# A nanobody on the helical face of ClpS

The surface this nanobody covers is a helical face of the ClpS core domain-containing adaptor protein from Chamaesiphon, where methionines and other greasy side chains lie beside acidic ones. Every structure and every effect on binding described here is computed, and none is measured.

Target sequence: MSVETIEQRSTSRKLAPNYRVLLHNDDFNSMEHVVQVLMTNIPHMSETKAISVMMEAHQNEMALVIVCNQEHAEHYCDVLKSHGLTSTIEPAE

Starting nanobody: QVQLVESGGGLVQPGRSLRLSCAASGYTVRSHVMAWYRQAPGKQRELVASIFSNGNTNYADSVKGRFTISRDNGKNTVYLQMNSLKPEDTAVYYCNVNFYYYWGQGTQVTVSS

This is the structural model for those sequences.
């Protein structure tokens, strides 16, 4: 990341760490349930995107749900877990 | 063996309506997500409408307010009511069961003067 890029975007701001919210494959939840939970609880989650996330987790064991600040990532992860899904967060950088 | 047979496509003028049907055999429409996708020439197949087993429905933004998906469990059939059709709705429409698992062969809808 270049210093010039940071200064052009926001000279008064500091980089805040972003976190990835991940969905993991599991054998307990139906595909329909996974898609509905994502659509209901994740901002800007279209049905097509939710299906893509669900299928990627099914095929590749995990999928990226959203990238956001740590507080929101922890919240989304907790919400996904509260609906029976397996989710973790990790630093994006 | 699962079979999905679409019907109801055709050529219509803009502003008119069509009702598509998807008759399922070997598979119960009640217990699964049913959907309609469409594919126009040179474009990727896109989700148009879905109906979940709990009855929740979802629509692509381009068809909201004009299209209605419904299910008749007694006839094991899913419908797409398409009102106020536009030329941009021209496509082959495919019935789909359980996200990407089973597909029909498609029915052509052409909206043209």
């Amino acid at each position: 990341m270049s210093v010039e890029t940071i200064e052009q975007r926001s000279t008064s701001r500091k980089l805040a760490p972003n976190y990835r919210v991940l969905l993991h494959n599991d054998d307990f939840n139906s595909m329909e349930h996974v898609v509905q939970v994502l659509m209901t609880n994740i901002p800007h989650m279209s049905e097509t995107k939710a299906i893509s996330v669900m299928m990627e987790a099914h095929q590749n064991e995990m999928a990226l749900v959203i990238v956001c600040n740590q507080e929101h990532a922890e919240h989304y992860c907790d919400v996904l877990k509260s609906h029976g899904l397996t989710s973790t967060i990790e630093p994006a950088e | 063996q699962v079979q999905l047979v679409e019907s109801g496509g055709g050529l219509v003028q803009p502003g008119r309506s069509l009702r598509l049907s998807c008759a399922a055999s070997g598979y119960t429409v009640r217990s699964h997500v049913m959907a309609w996708y469409r594919q126009a020439p040179g474009k990727q197949r896109e989700l148009v409408a879905s109906i979940f087993s709990n009855g929740n429905t979802n629509y692509a933004d381009s068809v909201k307010g004009r299209f209605t998906i419904s299910r008749d469990n007694g006839k094991n059939t899913v419908y797409l009511q398409m009102n106020s059709l536009k030329p941009e709705d021209t496509a082959v429409y495919y019935c789909n069961v359980n996200f990407y698992y089973y597909w029909g062969q498609g029915t052509q809808v052409t909206v043209s003067s």

Residues are numbered sequentially along each chain, with no antibody numbering scheme. On the target, Met31, Val35, Ile51, Met54 and Met55 form a hydrophobic patch, with Glu32, Gln36, Met39 and Glu47 alongside. Each candidate is made from, and compared with, the best design so far, called the incumbent. Mutations are always in the binder.

## The CDR3 and CDR2 contacts

True or false: p.Phe99Tyr, in CDR3, would boost predicted affinity for the target.

Prediction: True, affinity goes up, and this candidate becomes the incumbent. Phe99 lies against target Met31, Glu32, Val35, Ile51 and Met54. Tyrosine keeps Met31, Val35 and Ile51 and adds a hydrogen bond to target Glu47. Binder Val33 gains a backbone hydrogen bond to Glu32, while binder Phe52 loses touch with Val35 and Glu47. The new polar bonds may outweigh the lost packing.

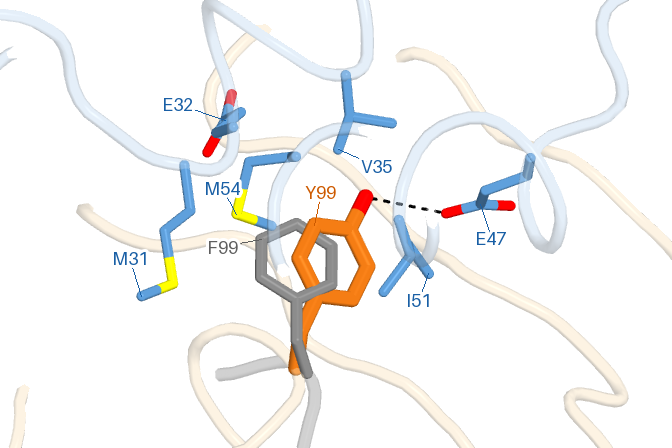
p.Phe99Tyr among target Met31, Val35, Glu47 and Ile51, with the old side chain gray, the new one orange and target residues blue. In every panel, a dashed line is a polar contact in that particular model; the text follows the consensus of the predictions, so the two can differ.

Rank p.Ser53Ile, in CDR2, against the incumbent: which is expected to bind more strongly?

Prediction: The incumbent, by a wide margin. Ser53 hydrogen-bonds to target Glu32 through both backbone and side chain, whereas the isoleucine candidate has no reliable bound position. Isoleucine lacks a hydroxyl, and its branching close to the backbone may crowd the remaining bond.

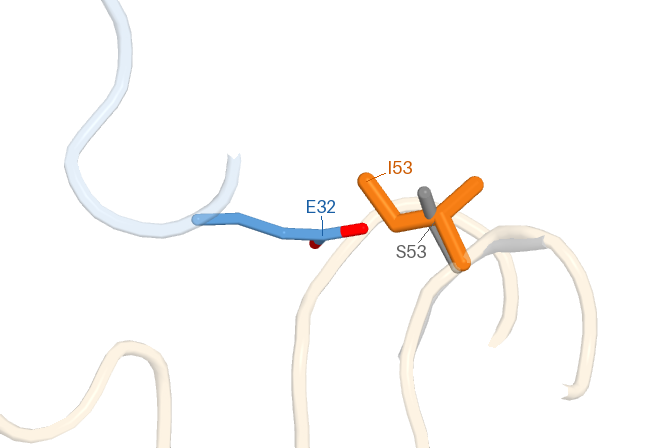
p.Ser53Ile overlaid on the incumbent's pose, beside target Glu32.

How would p.Tyr100Leu, in CDR3, change the binder's modelled engagement with the target?

Prediction: It strengthens engagement, and Leu100 is carried forward. Tyr100 touches target Met55, but leucine makes no lasting contact. Binder Tyr99 now reaches target Met54 and gives up its bond to Glu47, and binder Tyr101 leaves target Met31. A smaller neighbour may let Tyr99 settle into the hydrophobic patch, though the contacts do not clearly explain the gain.

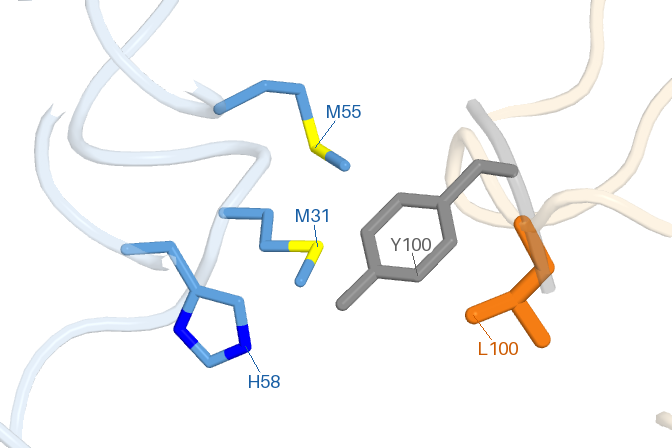
p.Tyr100Leu with target Met31, Met55 and His58.

What is your best estimate: does p.Tyr99Met strengthen, weaken or preserve predicted binding?

Prediction: It weakens binding greatly, by this estimate, so Tyr99 stays. The tyrosine ring covers target Met31, Val35, Ile51 and Met54; with methionine, no convincing complex forms. Being hydrophobic seems insufficient here, perhaps because a thin, flexible chain offers less of a defined surface than a ring.

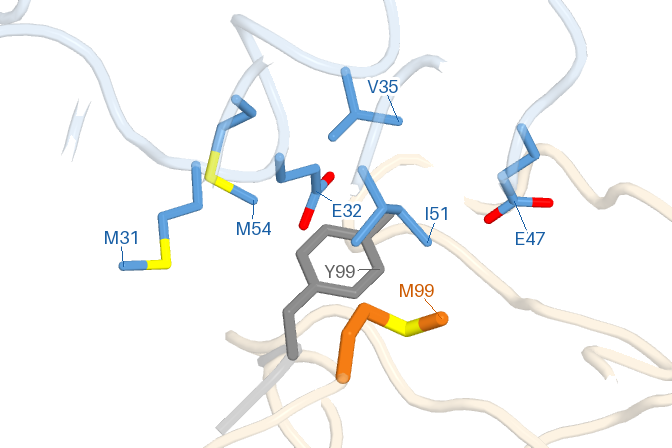
p.Tyr99Met overlaid on the incumbent's pose, near target Met31, Val35, Ile51 and Met54.

## CDR1 and the neighbouring loops

Would dropping p.Met34Ser, in CDR1, from the panel mean missing a better predicted binder?

Prediction: No, it binds about the same, and the incumbent keeps Met34. Neither side chain holds a contact with the target, which probably explains the indifference. Elsewhere, binder Tyr101 regains target Met31 while binder Asn58 loses target Met39.

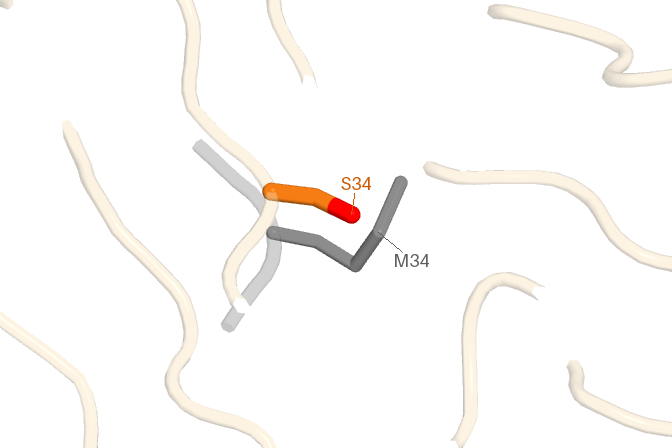
p.Met34Ser, with no target residue near enough to be drawn.

Does combining p.Val33Arg, p.Ser53Lys and p.Tyr99Trp, one in each CDR, cost anything in predicted binding?

Prediction: No, it gains binding, and all three mutations enter the incumbent. Arg33 keeps valine's backbone bond and packing with target Glu32 and adds a salt bridge to target Glu47. Lys53 keeps the backbone bond to Glu32 but trades serine's side-chain bond for packing. Trp99 adds Glu32 to the four hydrophobic residues that tyrosine covers.

Binder Phe52 also recovers target Val35 and Glu47, and binder Asn56 forms a hydrogen bond to target Gln36. Positive charge beside glutamates and a broad ring on a greasy patch both make chemical sense, but this candidate cannot tell us which mutation deserves credit.

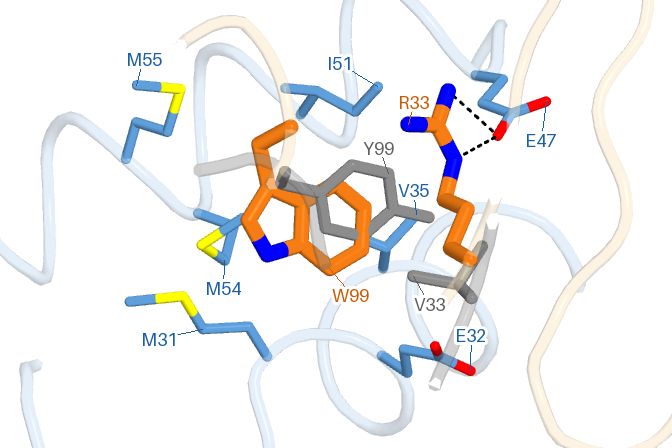
p.Tyr99Trp and p.Val33Arg with target Met31, Glu32, Val35, Glu47, Ile51 and Met54.

True or false: p.Trp99Tyr, with Arg33 and Lys53 in place, would boost predicted affinity.

Prediction: False; affinity goes down sharply, and Trp99 is retained. Tyrosine touches the same five target residues as tryptophan. However, binder Arg33 loses its backbone bond and packing with target Glu32, and binder Asn56 loses its bond to target Gln36. This reversal isolates tryptophan's value in this setting: the larger ring may seat the binder so that the other loops meet their partners.

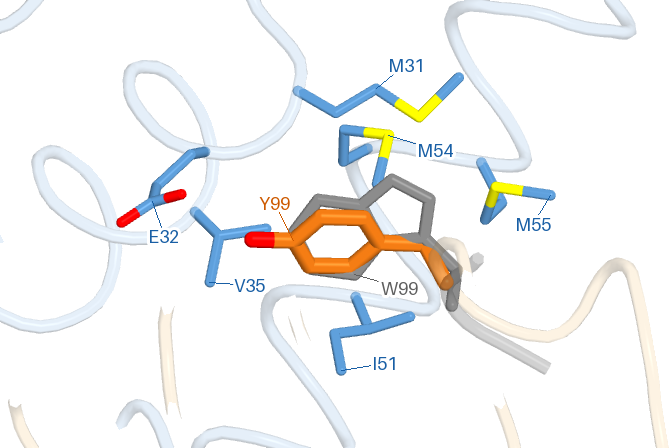
p.Trp99Tyr against target Met31, Glu32, Val35, Ile51 and Met54.

Rank p.Arg33Trp against the incumbent: which should bind more strongly in the model?

Prediction: The incumbent binds far more strongly and stays. Arg33 links target Glu32 and Glu47, while the tryptophan candidate finds no dependable placement. Tryptophan cannot form the salt bridge, but neither can valine, which is tolerated in earlier designs, so rigid bulk is probably part of the problem.

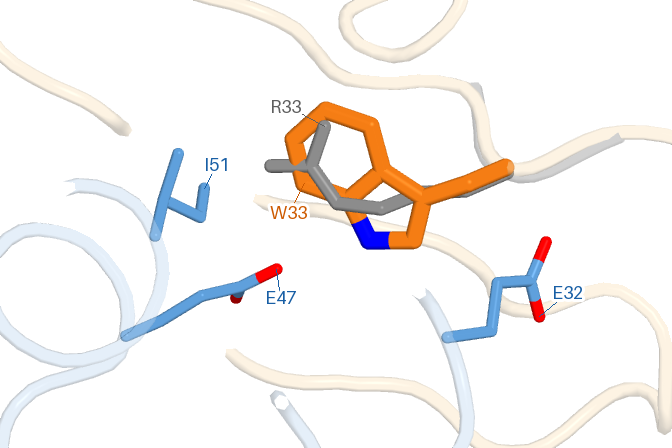
p.Arg33Trp overlaid on the incumbent's pose, near target Glu32, Glu47 and Ile51.

## CDR2 and the two glutamates

How would p.Phe52Ser alter predicted engagement with the target?

Prediction: It weakens engagement severely and is not kept. Phe52 rests across target Glu32, Val35, Gln36 and Glu47, and with serine the binder's position becomes uncertain. A ring can pack against the carbon portions of polar side chains as well as against valine; a small hydroxyl side chain would presumably leave that space empty.

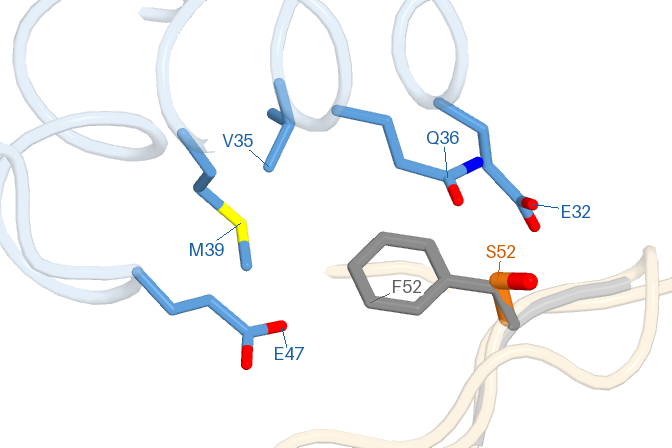
p.Phe52Ser overlaid on the incumbent's pose, facing target Glu32, Val35, Gln36 and Glu47.

Would you estimate that p.Phe52Leu strengthens, weakens or preserves modelled binding?

Prediction: It weakens binding heavily, by this estimate, and Phe52 remains. Leucine preserves hydrophobic character, yet no credible arrangement replaces the ring's four contacts. Taken with serine, this suggests that the site needs phenylalanine's reach and flat shape.

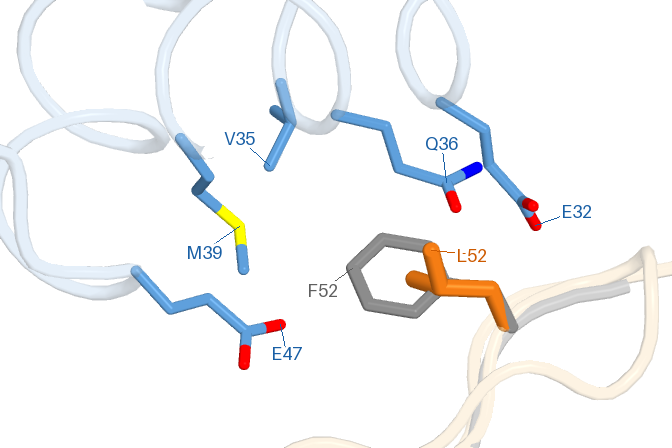
p.Phe52Leu overlaid on the incumbent's pose, facing target Glu32, Val35, Gln36 and Glu47.

If p.Ser50Arg, at the start of CDR2, were left off the panel, would we miss a better predicted binder?

Prediction: No, binding declines steeply, so Ser50 stays. Serine hydrogen-bonds to target Glu47. Arginine could in principle pair with that acid, but the candidate does not dock convincingly. There is probably too little room, and binder Arg33 already supplies a positive charge to the same glutamate.

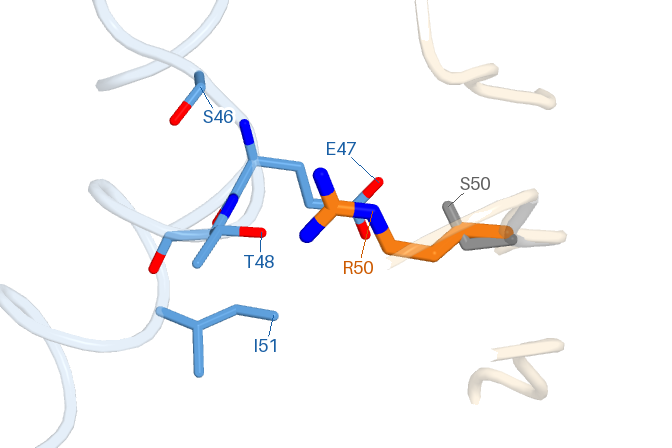
p.Ser50Arg overlaid on the incumbent's pose, near target Ser46, Glu47, Thr48 and Ile51.

Does p.Ser50Ile cost us anything in computed binding?

Prediction: Yes, a great deal of binding is lost, and the incumbent stands. Isoleucine removes the hydroxyl that bonds to target Glu47, and no trustworthy complex emerges. Pressing a larger, nonpolar group against a carboxylate would likely leave that charge poorly satisfied.

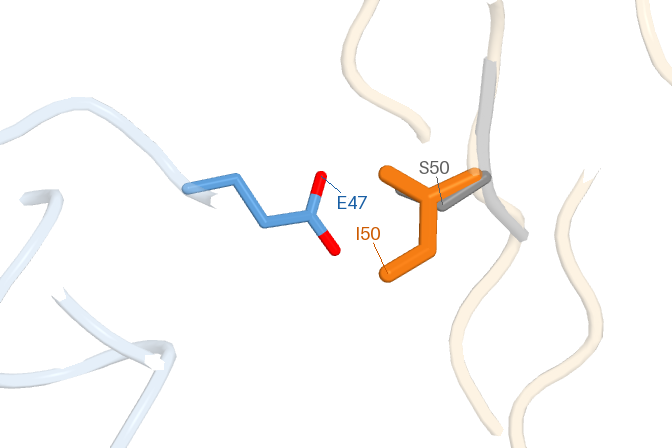
p.Ser50Ile overlaid on the incumbent's pose, beside target Glu47.

True or false: p.Lys53Ser would raise the binder's predicted affinity.

Prediction: True, affinity rises, and Ser53 returns to the incumbent. Lysine offers target Glu32 a backbone bond and packing, but no salt bridge. Serine keeps the backbone bond and restores the side-chain hydrogen bond, while a contact between binder Leu100 and target Met55 lapses. A short, well-placed hydroxyl seems worth more here than a mobile charge, and the earlier triple mutation probably gains despite its lysine.

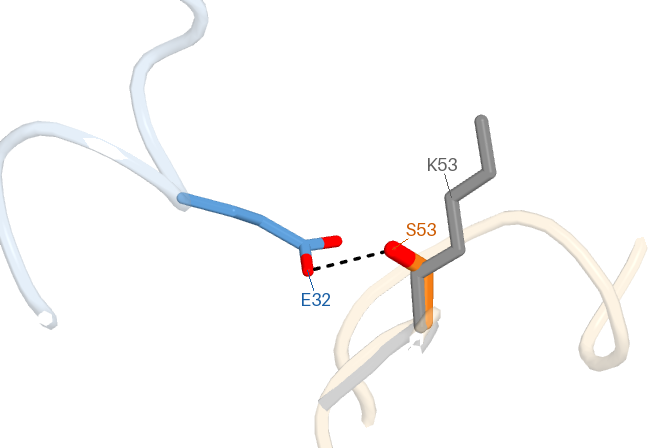
p.Lys53Ser beside target Glu32.

## Around Glu47 and the hydrophobic patch

Rank p.Arg33Asn against the incumbent: which has the stronger expected binding?

Prediction: The incumbent is much stronger and keeps Arg33. With asparagine, no well-defined complex replaces the contacts with target Glu32 and Glu47. This short, neutral amide cannot form arginine's salt bridge, and it may also pack against Glu32 less well than either arginine or valine.

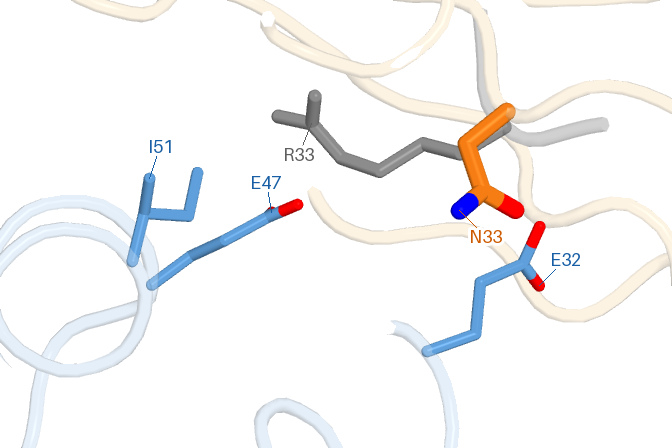
p.Arg33Asn overlaid on the incumbent's pose, near target Glu32, Glu47 and Ile51.

How would p.Trp99Leu change predicted engagement?

Prediction: It weakens engagement, and Trp99 stays. Leucine still touches target Met31, Glu32, Val35 and Ile51 but falls short of Met54. Binder Arg33 stops packing against Glu32, and binder Asn58 leaves target Met39. New contacts, from binder Asn54 to target Gln36 and binder Leu100 to target Ile51, apparently do not make up for the smaller footprint.

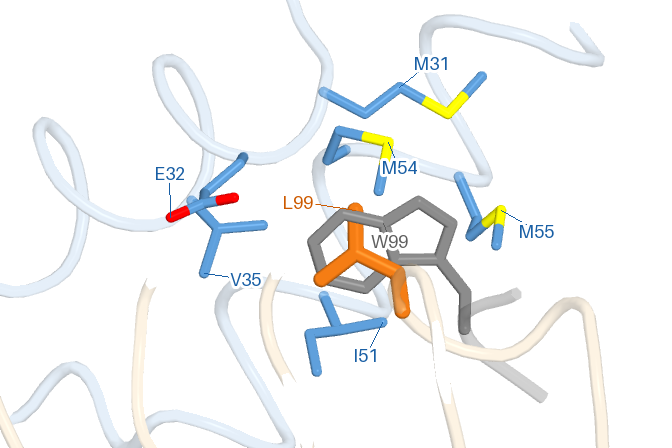
p.Trp99Leu with target Met31, Glu32, Val35, Ile51 and Met54.

On your best estimate, does p.Ser50Thr strengthen, weaken or preserve predicted binding?

Prediction: It weakens binding, by this estimate, and Ser50 is retained. Threonine keeps the hydrogen bond to target Glu47 and even adds packing against it. The extra methyl may crowd the glutamate, which would fit the larger losses with isoleucine and arginine. An added contact need not be a helpful one.

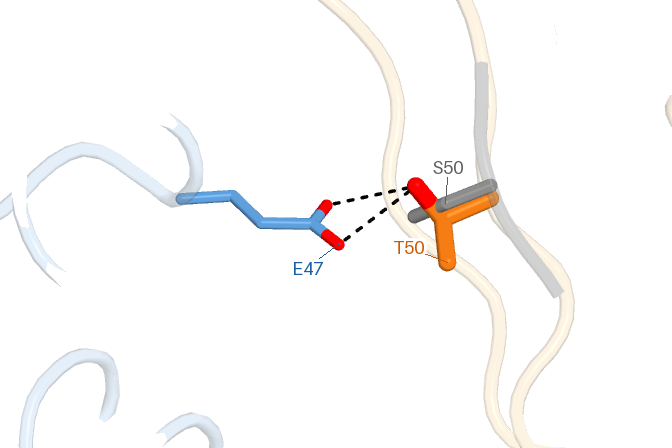
p.Ser50Thr beside target Glu47.

## The whole interface

The best design overall is the incumbent produced by p.Lys53Ser. It differs from the start by p.Val33Arg, p.Phe99Trp and p.Tyr100Leu, and it is predicted to bind far better, with a confidently modelled interface.

Final nanobody: QVQLVESGGGLVQPGRSLRLSCAASGYTVRSHRMAWYRQAPGKQRELVASIFSNGNTNYADSVKGRFTISRDNGKNTVYLQMNSLKPEDTAVYYCNVNWLYYWGQGTQVTVSS

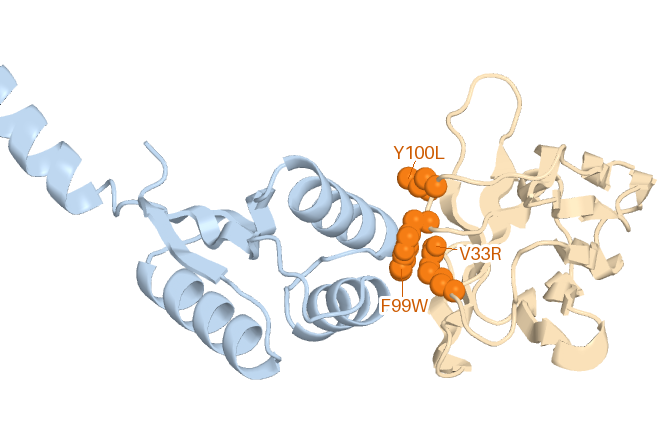
The whole final complex, with the target pale blue, the binder pale orange and the side chains that differ from the start as orange spheres.

On the target's hydrophobic patch of Met31, Val35, Ile51 and Met54, the predictions favor a broad aromatic side chain at binder position 99, with tryptophan preferred. Next door at position 100, they favor leucine over tyrosine, even without a steady target contact. Binder position 52 wants phenylalanine spanning target Glu32, Val35, Gln36 and Glu47.

For the two target glutamates, the predictions favor small hydroxyl side chains: binder Ser53 for Glu32 and binder Ser50 for Glu47. Binder Arg33 links both acids and outperforms tryptophan and asparagine, although it is never compared with valine in isolation. Binder Leu47, Asn56 and Asn58 complete the modelled interface but are untested.

The predictions argue against replacing the rings at binder positions 52 and 99 with smaller or more flexible side chains, against enlarging Ser50 even by a methyl, and against isoleucine at position 53. They also discourage adding positive charge merely because a glutamate is near, since serine beats arginine at position 50 and lysine at position 53.